# Sequence changes in an antibody Fv modelled against a blue copper protein

The starting design is an antibody Fv that sits against its target through CDR-H3, the light-chain CDRs and a light-chain framework tyrosine. The target is a blue (type 1) copper domain-containing protein from unclassified Gemmatimonadota, possibly a single domain of it. All structures and effects described here come from computational prediction of the interface, not from measurement.

Target sequence: MRTNQPLVNLAATAEVVIEGIRFWTDTVTISAGQAVKWVNRDNLEHTVTFDARNAARLSGSLPPKGELAIQFDQPGTYAYHCTPHPTMKGVVVVK

Starting design: VH: EVQLVQSGAELKKPGESLKISCKASGYSFTNSLIVWVRQMPGEGLEWMGSINTRNSDIRYSLSFEGRVTFSVDKSTTTAYLQWSSLKVSDSAIYYCARDSLDPNPDDDEVPWGQGTLVTVSS VL: DIVMTQSPSSLSASVGDRVTITCRASQSIYYELNWYQQKPGKAPKVLIYAASSLDSGIPSRFSGSGSGSHFTLTISSLQPEDFATYYCQELSRPSIWTFGQGTKVEIK

Co-folded model of the target and the binder:
């Protein structure tokens, strides 16, 4: 099932920290069916906005100090950015 | 090449049946919703409904439920829009479009068909 | 049951003008909003997807912004080929699309 909502309580296989208007690390690799958690340590709102048209439904927002977990079921290279900060970029590689 | 090719223009009389087609190529047909959109002369775009090509589940807009039928043929990768009894008010351009079912960046094409003009007149 | 309301319904502009079109959703749709351009006799063409992502081959004078329930399409310097009708479209619910009513951009 595809979700349009952040899955904050989903157990994650990998973690990306958001700090200083950057994704740390900007590339993570997981297996299909696993999840990535983003942890926003900034006092700014950020987003994980996927670039591919059919991945937009995975996208989510993080309020200041918020968290977001997303499960990836299909293999592929999922490039994303922060909408308010478009030079803030990352990639999830799903094998 | 990713595309949706629709059947040609139709000139019909009220009360006649009609089935128009939307042939898909160049992408995963079974990872698709085929969406039907009506545009009446001089009007905006109107969502008619969608059909899931994997399992044939259909969502109709309330305005069109009971008025049209959607179907798919997986073996020919073709979607169909059908009326059992046309009305003059069905005169419009009908588009098909693709939306994907699963998030998959390697299969994210969202083409539109060229449209099928349907004219219903006495 | 999402309503998409575009503003304005039409506008007149000159080549070189900055044009802004807004789209409001009756509830939050997060970033699941597309913008389309349609010229007479042609299928709609995707300009922007996911609120702000420029589709392949679309000139950089087009930009989208917004999230939640308020979205804008901006054309930074209108060109002769940009006179068309523009639609926003939400796709936040499975299998359901909702279009705005359209904004016609005409030559002044």
């Amino acid at each position: 099932m595809r979700t349009n909502q952040p899955l904050v309580n989903l157990a994650a296989t990998a973690e990306v920290v958001i700090e200083g208007i950057r994704f740390w690390t900007d590339t993570v690799t997981i297996s299909a069916g696993q999840a990535v958690k983003w942890v926003n340590r900034d006092n700014l709102e950020h987003t994980v906005t996927f670039d591919a048209r059919n991945a937009a439904r995975l996208s989510g927002s993080l309020p200041p100090k918020g968290e977001l977990a997303i499960q990836f079921d299909q293999p592929g290279t999922y490039a994303y950015h922060c909408t308010p900060h478009p030079t803030m970029k990352g990639v999830v590689v799903v094998k | 090449e990713v595309q949706l090719v629709q059947s040609g223009a139709e000139l019909k009389k009220p009360g006649e049946s009609l089935k128009i087609s939307c042939k898909a190529s160049g992408y995963s047909f079974t990872n698709s919703l085929i969406v039907w959109v009506r545009q009446m002369p001089g009007e905006g775009l109107e969502w008619m409904g969608s059909i899931n090509t994997r399992n044939s589940d259909i969502r109709y807009s309330l305005s069109f439920e009971g008025r049209v039928t959607f179907s798919v043929d997986k073996s020919t990768t073709t979607a169909y829009l059908q009326w059992s009894s046309l009305k003059v008010s069905d005169s419009a351009i009908y588009y098909c479009a693709r939306d994907s079912l699963d998030p998959n960046p390697d299969d994210d094409e969202v083409p539109w068909g060229q449209g099928t003009l349907v004219t219903v007149s006495s | 049951d999402i309503v998409m309301t575009q503003s304005p319904s039409s506008l007149s502009a000159s080549v070189g003008d900055r044009v802004t079109i807004t789209c409001r959703a009756s509830q939050s749709i997060y970033y699941e909003l597309n913008w389309y351009q349609q010229k007479p006799g042609k299928a709609p063409k995707v300009l922007i997807y996911a609120a702000s992502s420029l589709d392949s081959g679309i000139p950089s004078r087009f930009s989208g912004s917004g999230s939640g329930s308020h979205f804008t399409l901006t054309i930074s310097s209108l060109q002769p080929e940009d006179f068309a009708t523009y639609y926003c479209q939400e796709l936040s619910r499975p299998s359901i699309w909702t279009f705005g009513q359209g904004t016609k951009v005409e030559i002044k």

Heavy- and light-chain residues carry the prefixes H: and L:, and target residues have no prefix. Numbering is sequential along each chain and follows no antibody scheme.

Much of the starting interface surrounds a short target helix running from R53 to L58. H:D108 and L:D55 form salt bridges with R53, while H:V110 and L:Y49 rest against it. N54 is hydrogen-bonded to H:S100 and the CDR-H3 backbone, R57 pairs with L:E32 and the backbone of L:L91, and L58 meets H:P103. Beyond the helix, H:P105 lies on the strand from G76 to Y78, and L:Y31 touches T47 and T83. Each mutant is built from and compared with the parent sequence, meaning the best design up to that point.

(1) H:P105Q replaces the CDR-H3 proline that lies against G76, T77 and Y78. The mutant ranks lower than the parent sequence and is set aside. Its placement on the target is too uncertain to assign contacts to the glutamine. Proline restricts the backbone, so the loop in its present form may depend on that stiffness.

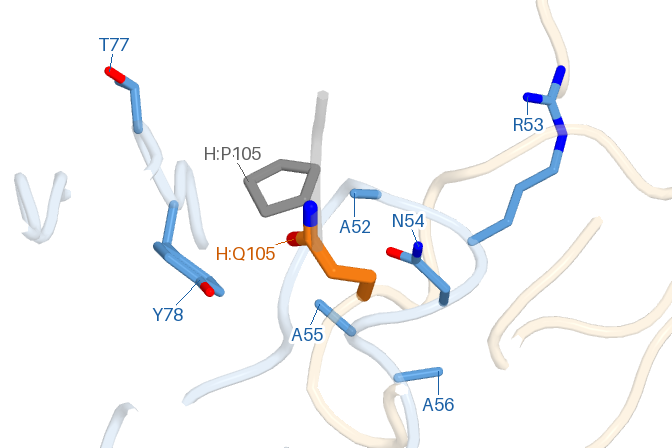
H:P105Q near target residues N54, T77 and Y78, with the old side chain in gray, the new one in orange and the target's residues in blue. Throughout, dashed lines are the polar contacts of just the one model drawn; a bond that most other predictions lack is treated as absent in the text.

(2) H:D102Y/L:Y49H changes a CDR-H3 aspartate that only grazes N54 and Q74, along with the framework tyrosine that covers D51, A52 and R53 and hydrogen-bonds to the D51 backbone. The calculation disfavors the pair, and neither change is kept. No reliable binding geometry emerges. The smaller histidine may not span the surface that tyrosine covers, but either change could be responsible.

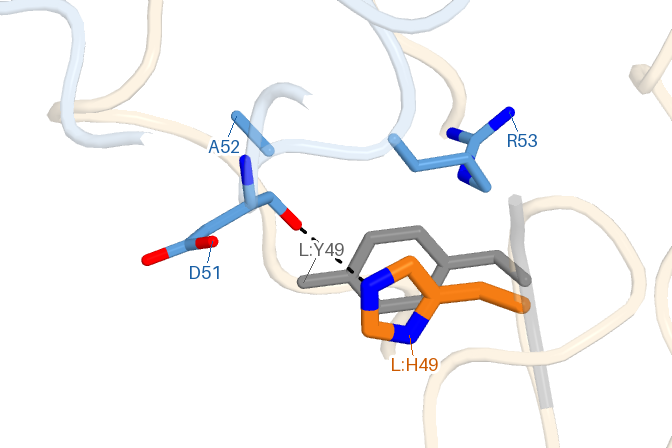
L:Y49H beside target residues D51, A52 and R53.

(3) H:D99Y puts an aromatic ring at the start of CDR-H3, where the aspartate makes only marginal contact with R57. The modelled interaction gets weaker, so the parent sequence stands. The tyrosine cannot be placed with confidence. One possibility is that the loop, as it currently sits, has no suitable room for the ring.

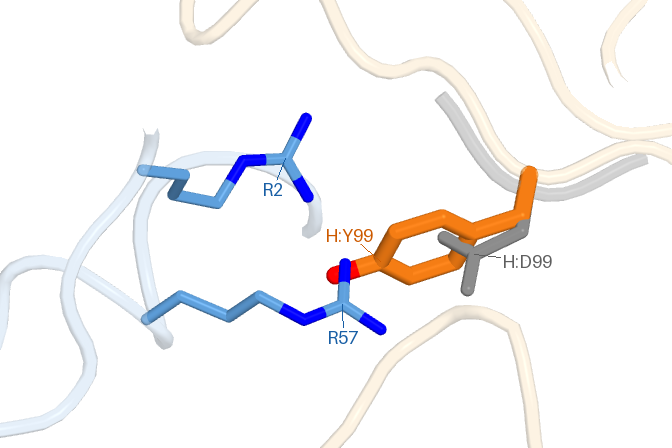
H:D99Y with target residues R2 and R57.

(4) H:S100A/L:Y49T alters the CDR-H3 serine that touches and hydrogen-bonds to N54, and the tyrosine lying over D51 to R53. This mutant underperforms in silico and is dropped. Its contacts remain unresolved. A short, branched threonine probably covers less of the target than tyrosine does, and whether the loss of the serine hydroxyl matters cannot be told from this pair.

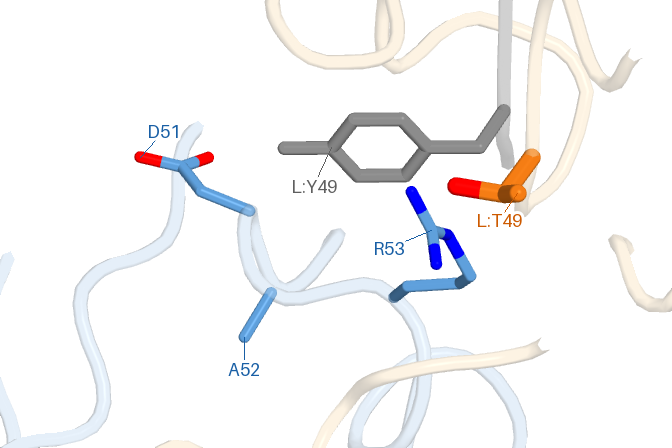
L:Y49T next to target residues D51, A52 and R53.

(5) H:L101Y/H:D102S changes adjacent CDR-H3 residues: the leucine has no consistent target contact, and the aspartate brushes N54 and Q74. The result ranks lower, leaving the parent sequence in place. The prediction does not settle on an arrangement for the complex, and the sparse original contacts do not explain the decline.

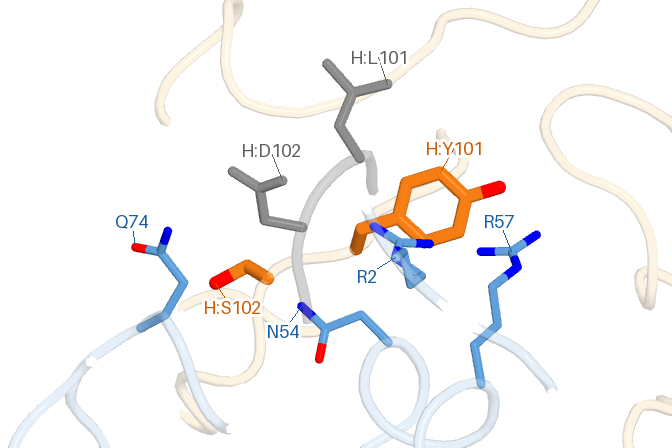
H:L101Y/H:D102S with target residues R2, N54, R57 and Q74.

(6) L:Y49Q changes only the framework tyrosine, which bonds to the D51 backbone and rests on D51, A52 and R53. It is disfavored by the calculation, and the tyrosine stays. There is no dependable structure for the mutant. Glutamine can still form hydrogen bonds, which suggests that the reach and flat aromatic face of tyrosine are what suit this patch.

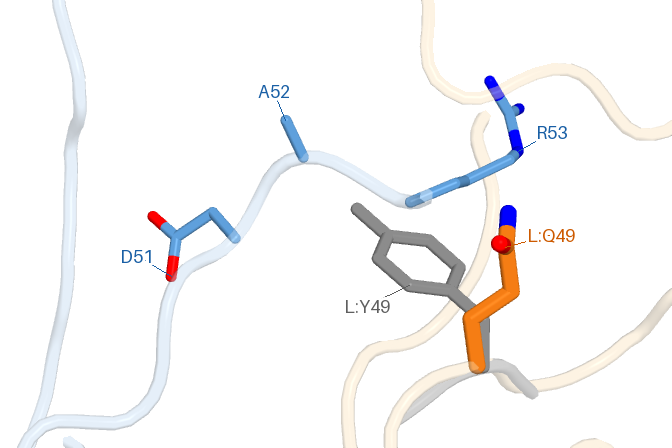
L:Y49Q alongside target residues D51, A52 and R53.

(7) H:D108E/L:Y49M combines another replacement of that tyrosine with a longer acid in CDR-H3. H:D108 forms a salt bridge with R53, hydrogen-bonds to its backbone and touches A52 and N54. The modelled interaction weakens, and both changes are discarded. New contacts cannot be read reliably. Glutamate may hold its charge too far out, and methionine lacks both ring and hydroxyl, but the two effects are not separated.

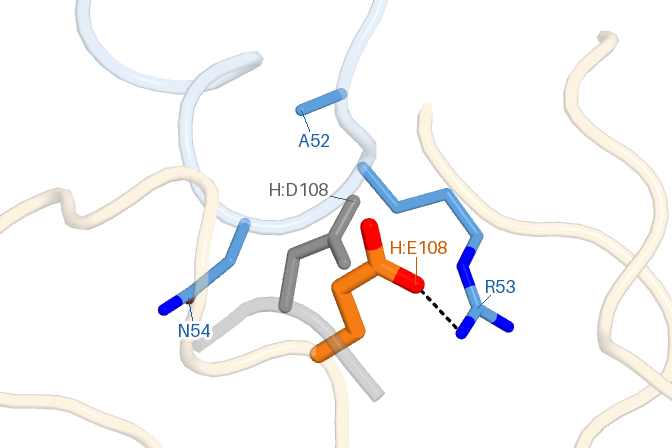
H:D108E with target residues A52, R53 and N54.

(8) L:D55S removes the CDR-L2 carboxylate that forms a salt bridge with R53. Against the parent sequence the mutant ranks lower, so the aspartate is retained. Although the serine's position is uncertain, the likely cause is that a small neutral side chain cannot balance the charge of the target arginine.

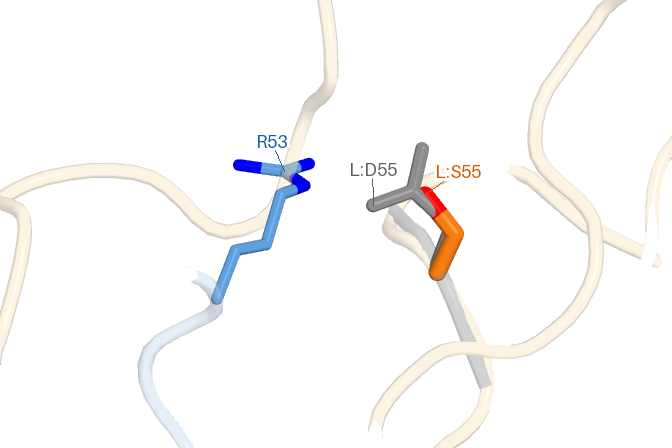
L:D55S and target residue R53.

(9) H:P103S replaces the CDR-H3 proline in contact with L58. The serine version underperforms in silico and is not carried forward. It yields no trustworthy model of the complex. Serine is more polar and more flexible, so it may give up both nonpolar contact with the leucine and some control over loop shape.

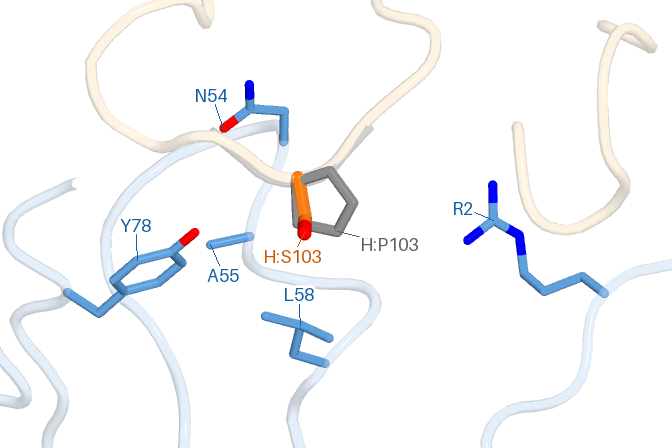
H:P103S among target residues N54, A55, L58 and Y78.

(10) H:D102Q/H:P103Y exchanges the same proline on L58 for a large aromatic residue and neutralizes the aspartate that skims N54 and Q74. The calculation disfavors this combination, and the parent sequence is unchanged. How the mutant sits is unclear. Loss of the proline is a plausible cause given mutant 9, though the glutamine may also contribute.

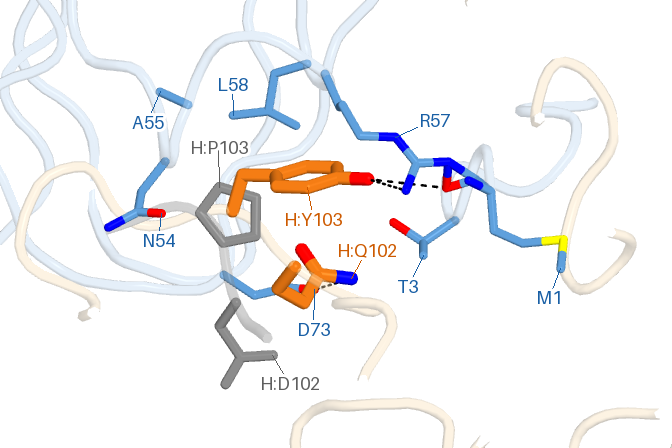
H:D102Q/H:P103Y with target residues including N54, R57, L58 and D73.

(11) H:D108F/L:Y49D makes the aspartate paired with R53 aromatic, and makes the tyrosine over D51 to R53 acidic. A weaker modelled interaction results, and neither change is adopted. The geometry is poorly defined. Phenylalanine cannot form the salt bridge, and the new aspartate could be repelled by D51, so either change may be costly.

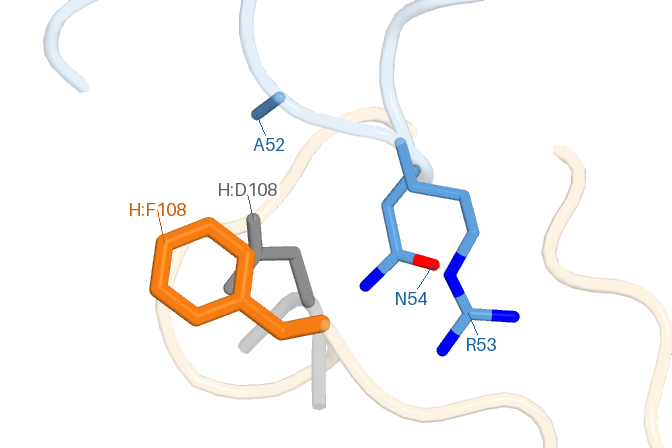
H:D108F near target residues A52, R53 and N54.

(12) H:S100P/H:D102R replaces the serine hydrogen-bonded to N54 and reverses the charge of the aspartate at the fringe of N54 and Q74. The mutant ranks higher and becomes the parent sequence. The Fv shifts on the target, with H:P100 against L58 and H:R102 forming a hydrogen bond to Q71 and a salt bridge with D73. H:L101 now touches P6 and bonds to Q5 through its own backbone, and H:P103 reaches I70. Contacts are lost between H:P105 and T77, H:D108 and A52, and H:V110 and R53. The long, basic arginine appears to suit the acidic D73, while proline may set the course of the loop. Neither is tested alone, so the gain belongs to the pair.

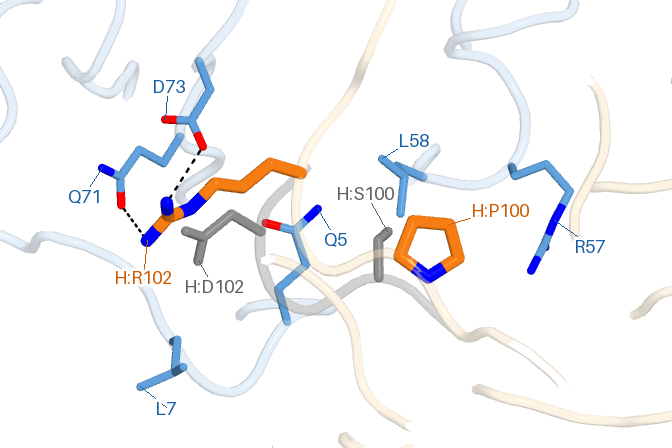
H:S100P/H:D102R with target residues Q5, L7, R57, L58, Q71 and D73.

(13) H:S32Y enlarges a CDR-H1 serine that has no persistent contact with the target. It outperforms the parent sequence in silico and is carried forward. The tyrosine itself only grazes N54, which hardly explains the gain. Elsewhere, H:R98 gains a hydrogen bond to N54, the H:P103 backbone bonds to Y78, and the L:L91 backbone regains its bond to R57. The ring may therefore act indirectly, perhaps by supporting the neighboring CDR-H3.

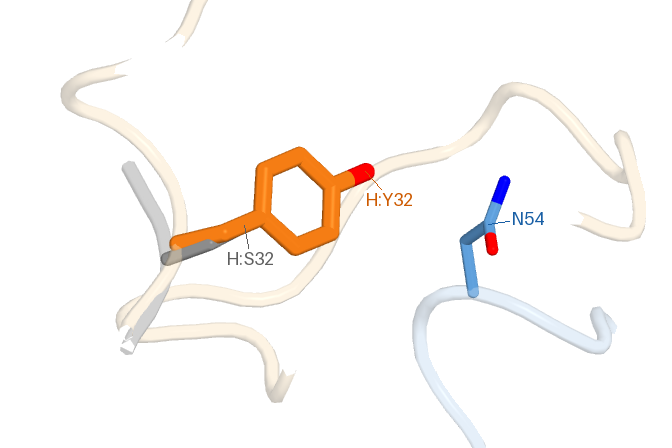
H:S32Y and target residue N54.

(14) H:D99Y/H:P105Q joins the changes from mutants 3 and 1. In the current parent sequence, H:D99 lies against R57 and forms a salt bridge with it, while H:P105 touches G76 and Y78. The modelled interaction gets stronger, and both changes are kept. H:Y99 lies along R57 and L58 and hydrogen-bonds to the R57 backbone, while H:Q105 bonds to the T77 backbone and stays against Y78. L:D55 gains a salt bridge with R57, H:D106 meets N54, and the H:D107 backbone bonds to R53. Hydrogen bonds are lost from H:R98 to N54, H:P103 to Y78, and L:Y49 to the F50 backbone. Each change alone ranks lower in the starting design, so the shifted interface plausibly now accommodates them, with L:D55 taking over the charge pairing to R57. They may also depend on each other.

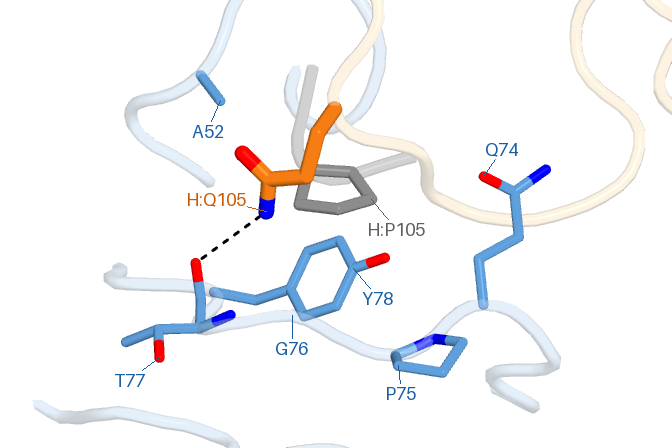
H:P105Q beside target residues P75, G76, T77 and Y78.

(15) H:L33W/L:E32D enlarges a CDR-H1 leucine with no stable target contact and shortens a CDR-L1 glutamate, which now forms a salt bridge with R2 and bonds to the S61 backbone. The mutant ranks about level with the parent sequence, which is retained. H:W33 touches P6, L:D32 still engages R2 and S61, and H:R102 gains a hydrogen bond to Q5. However, H:L101 leaves P6, H:R102 loses its bond to the L7 backbone, and H:D107 loses its bond to R53. The gains and losses appear to cancel.

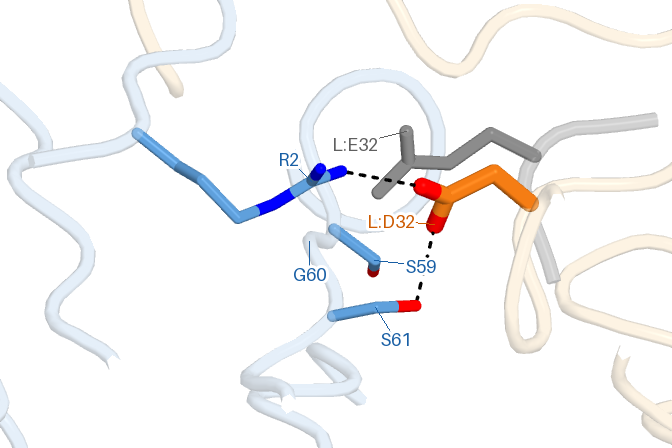
L:E32D with target residues R2, S59, G60 and S61.

The best design overall is mutant 14, which carries H:S32Y/H:D99Y/H:S100P/H:D102R/H:P105Q and an unchanged light chain. It ranks far higher than the starting design, and its interface is predicted with confidence.

Final design: VH: EVQLVQSGAELKKPGESLKISCKASGYSFTNYLIVWVRQMPGEGLEWMGSINTRNSDIRYSLSFEGRVTFSVDKSTTTAYLQWSSLKVSDSAIYYCARYPLRPNQDDDEVPWGQGTLVTVSS VL: DIVMTQSPSSLSASVGDRVTITCRASQSIYYELNWYQQKPGKAPKVLIYAASSLDSGIPSRFSGSGSGSHFTLTISSLQPEDFATYYCQELSRPSIWTFGQGTKVEIK

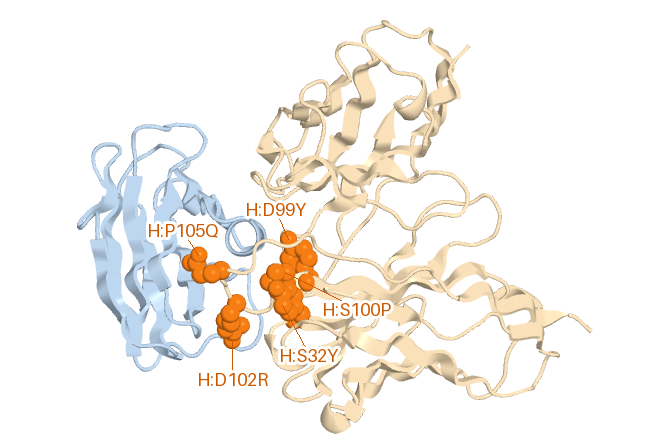
The whole final complex, with the target in pale blue, the binder in pale orange and the side chains that differ from the starting design as orange spheres.

Against this target, the predictions favor a CDR-H3 that covers the helix around R57 and L58 with ring-shaped side chains. H:Y99 and H:P100 lie on both residues, and H:P103 fits a nonpolar patch formed by A55, L58, I70, F72 and Y78. Longer polar side chains suit the borders of this patch: a basic H:R102 reaches Q71, D73 and the backbone of P6 and L7, and the H:Q105 amide reaches the T77 backbone. H:R54 also pairs with D73, and tyrosine is favored over serine at H:32 despite little direct contact.

In the light chain, the favored design presents acids to the target's arginines, with L:D55 facing R53 and R57 and L:E32 facing R2. Tyrosines supply broad contact, with L:Y30 and L:Y31 around E45 and L:Y49 against A56.

The predictions argue against removing the charge at L:D55, the proline at H:P103 or the tyrosine at L:Y49. Replacements of H:D108 also rank lower, but are tested only alongside changes at L:Y49. A new contact that comes at the expense of existing ones may bring no computed benefit. The preferences at H:99 and H:105 depend on context: tyrosine and glutamine are disfavored singly in the starting design but favored together later, so rejected changes can merit another test once the binder sits differently.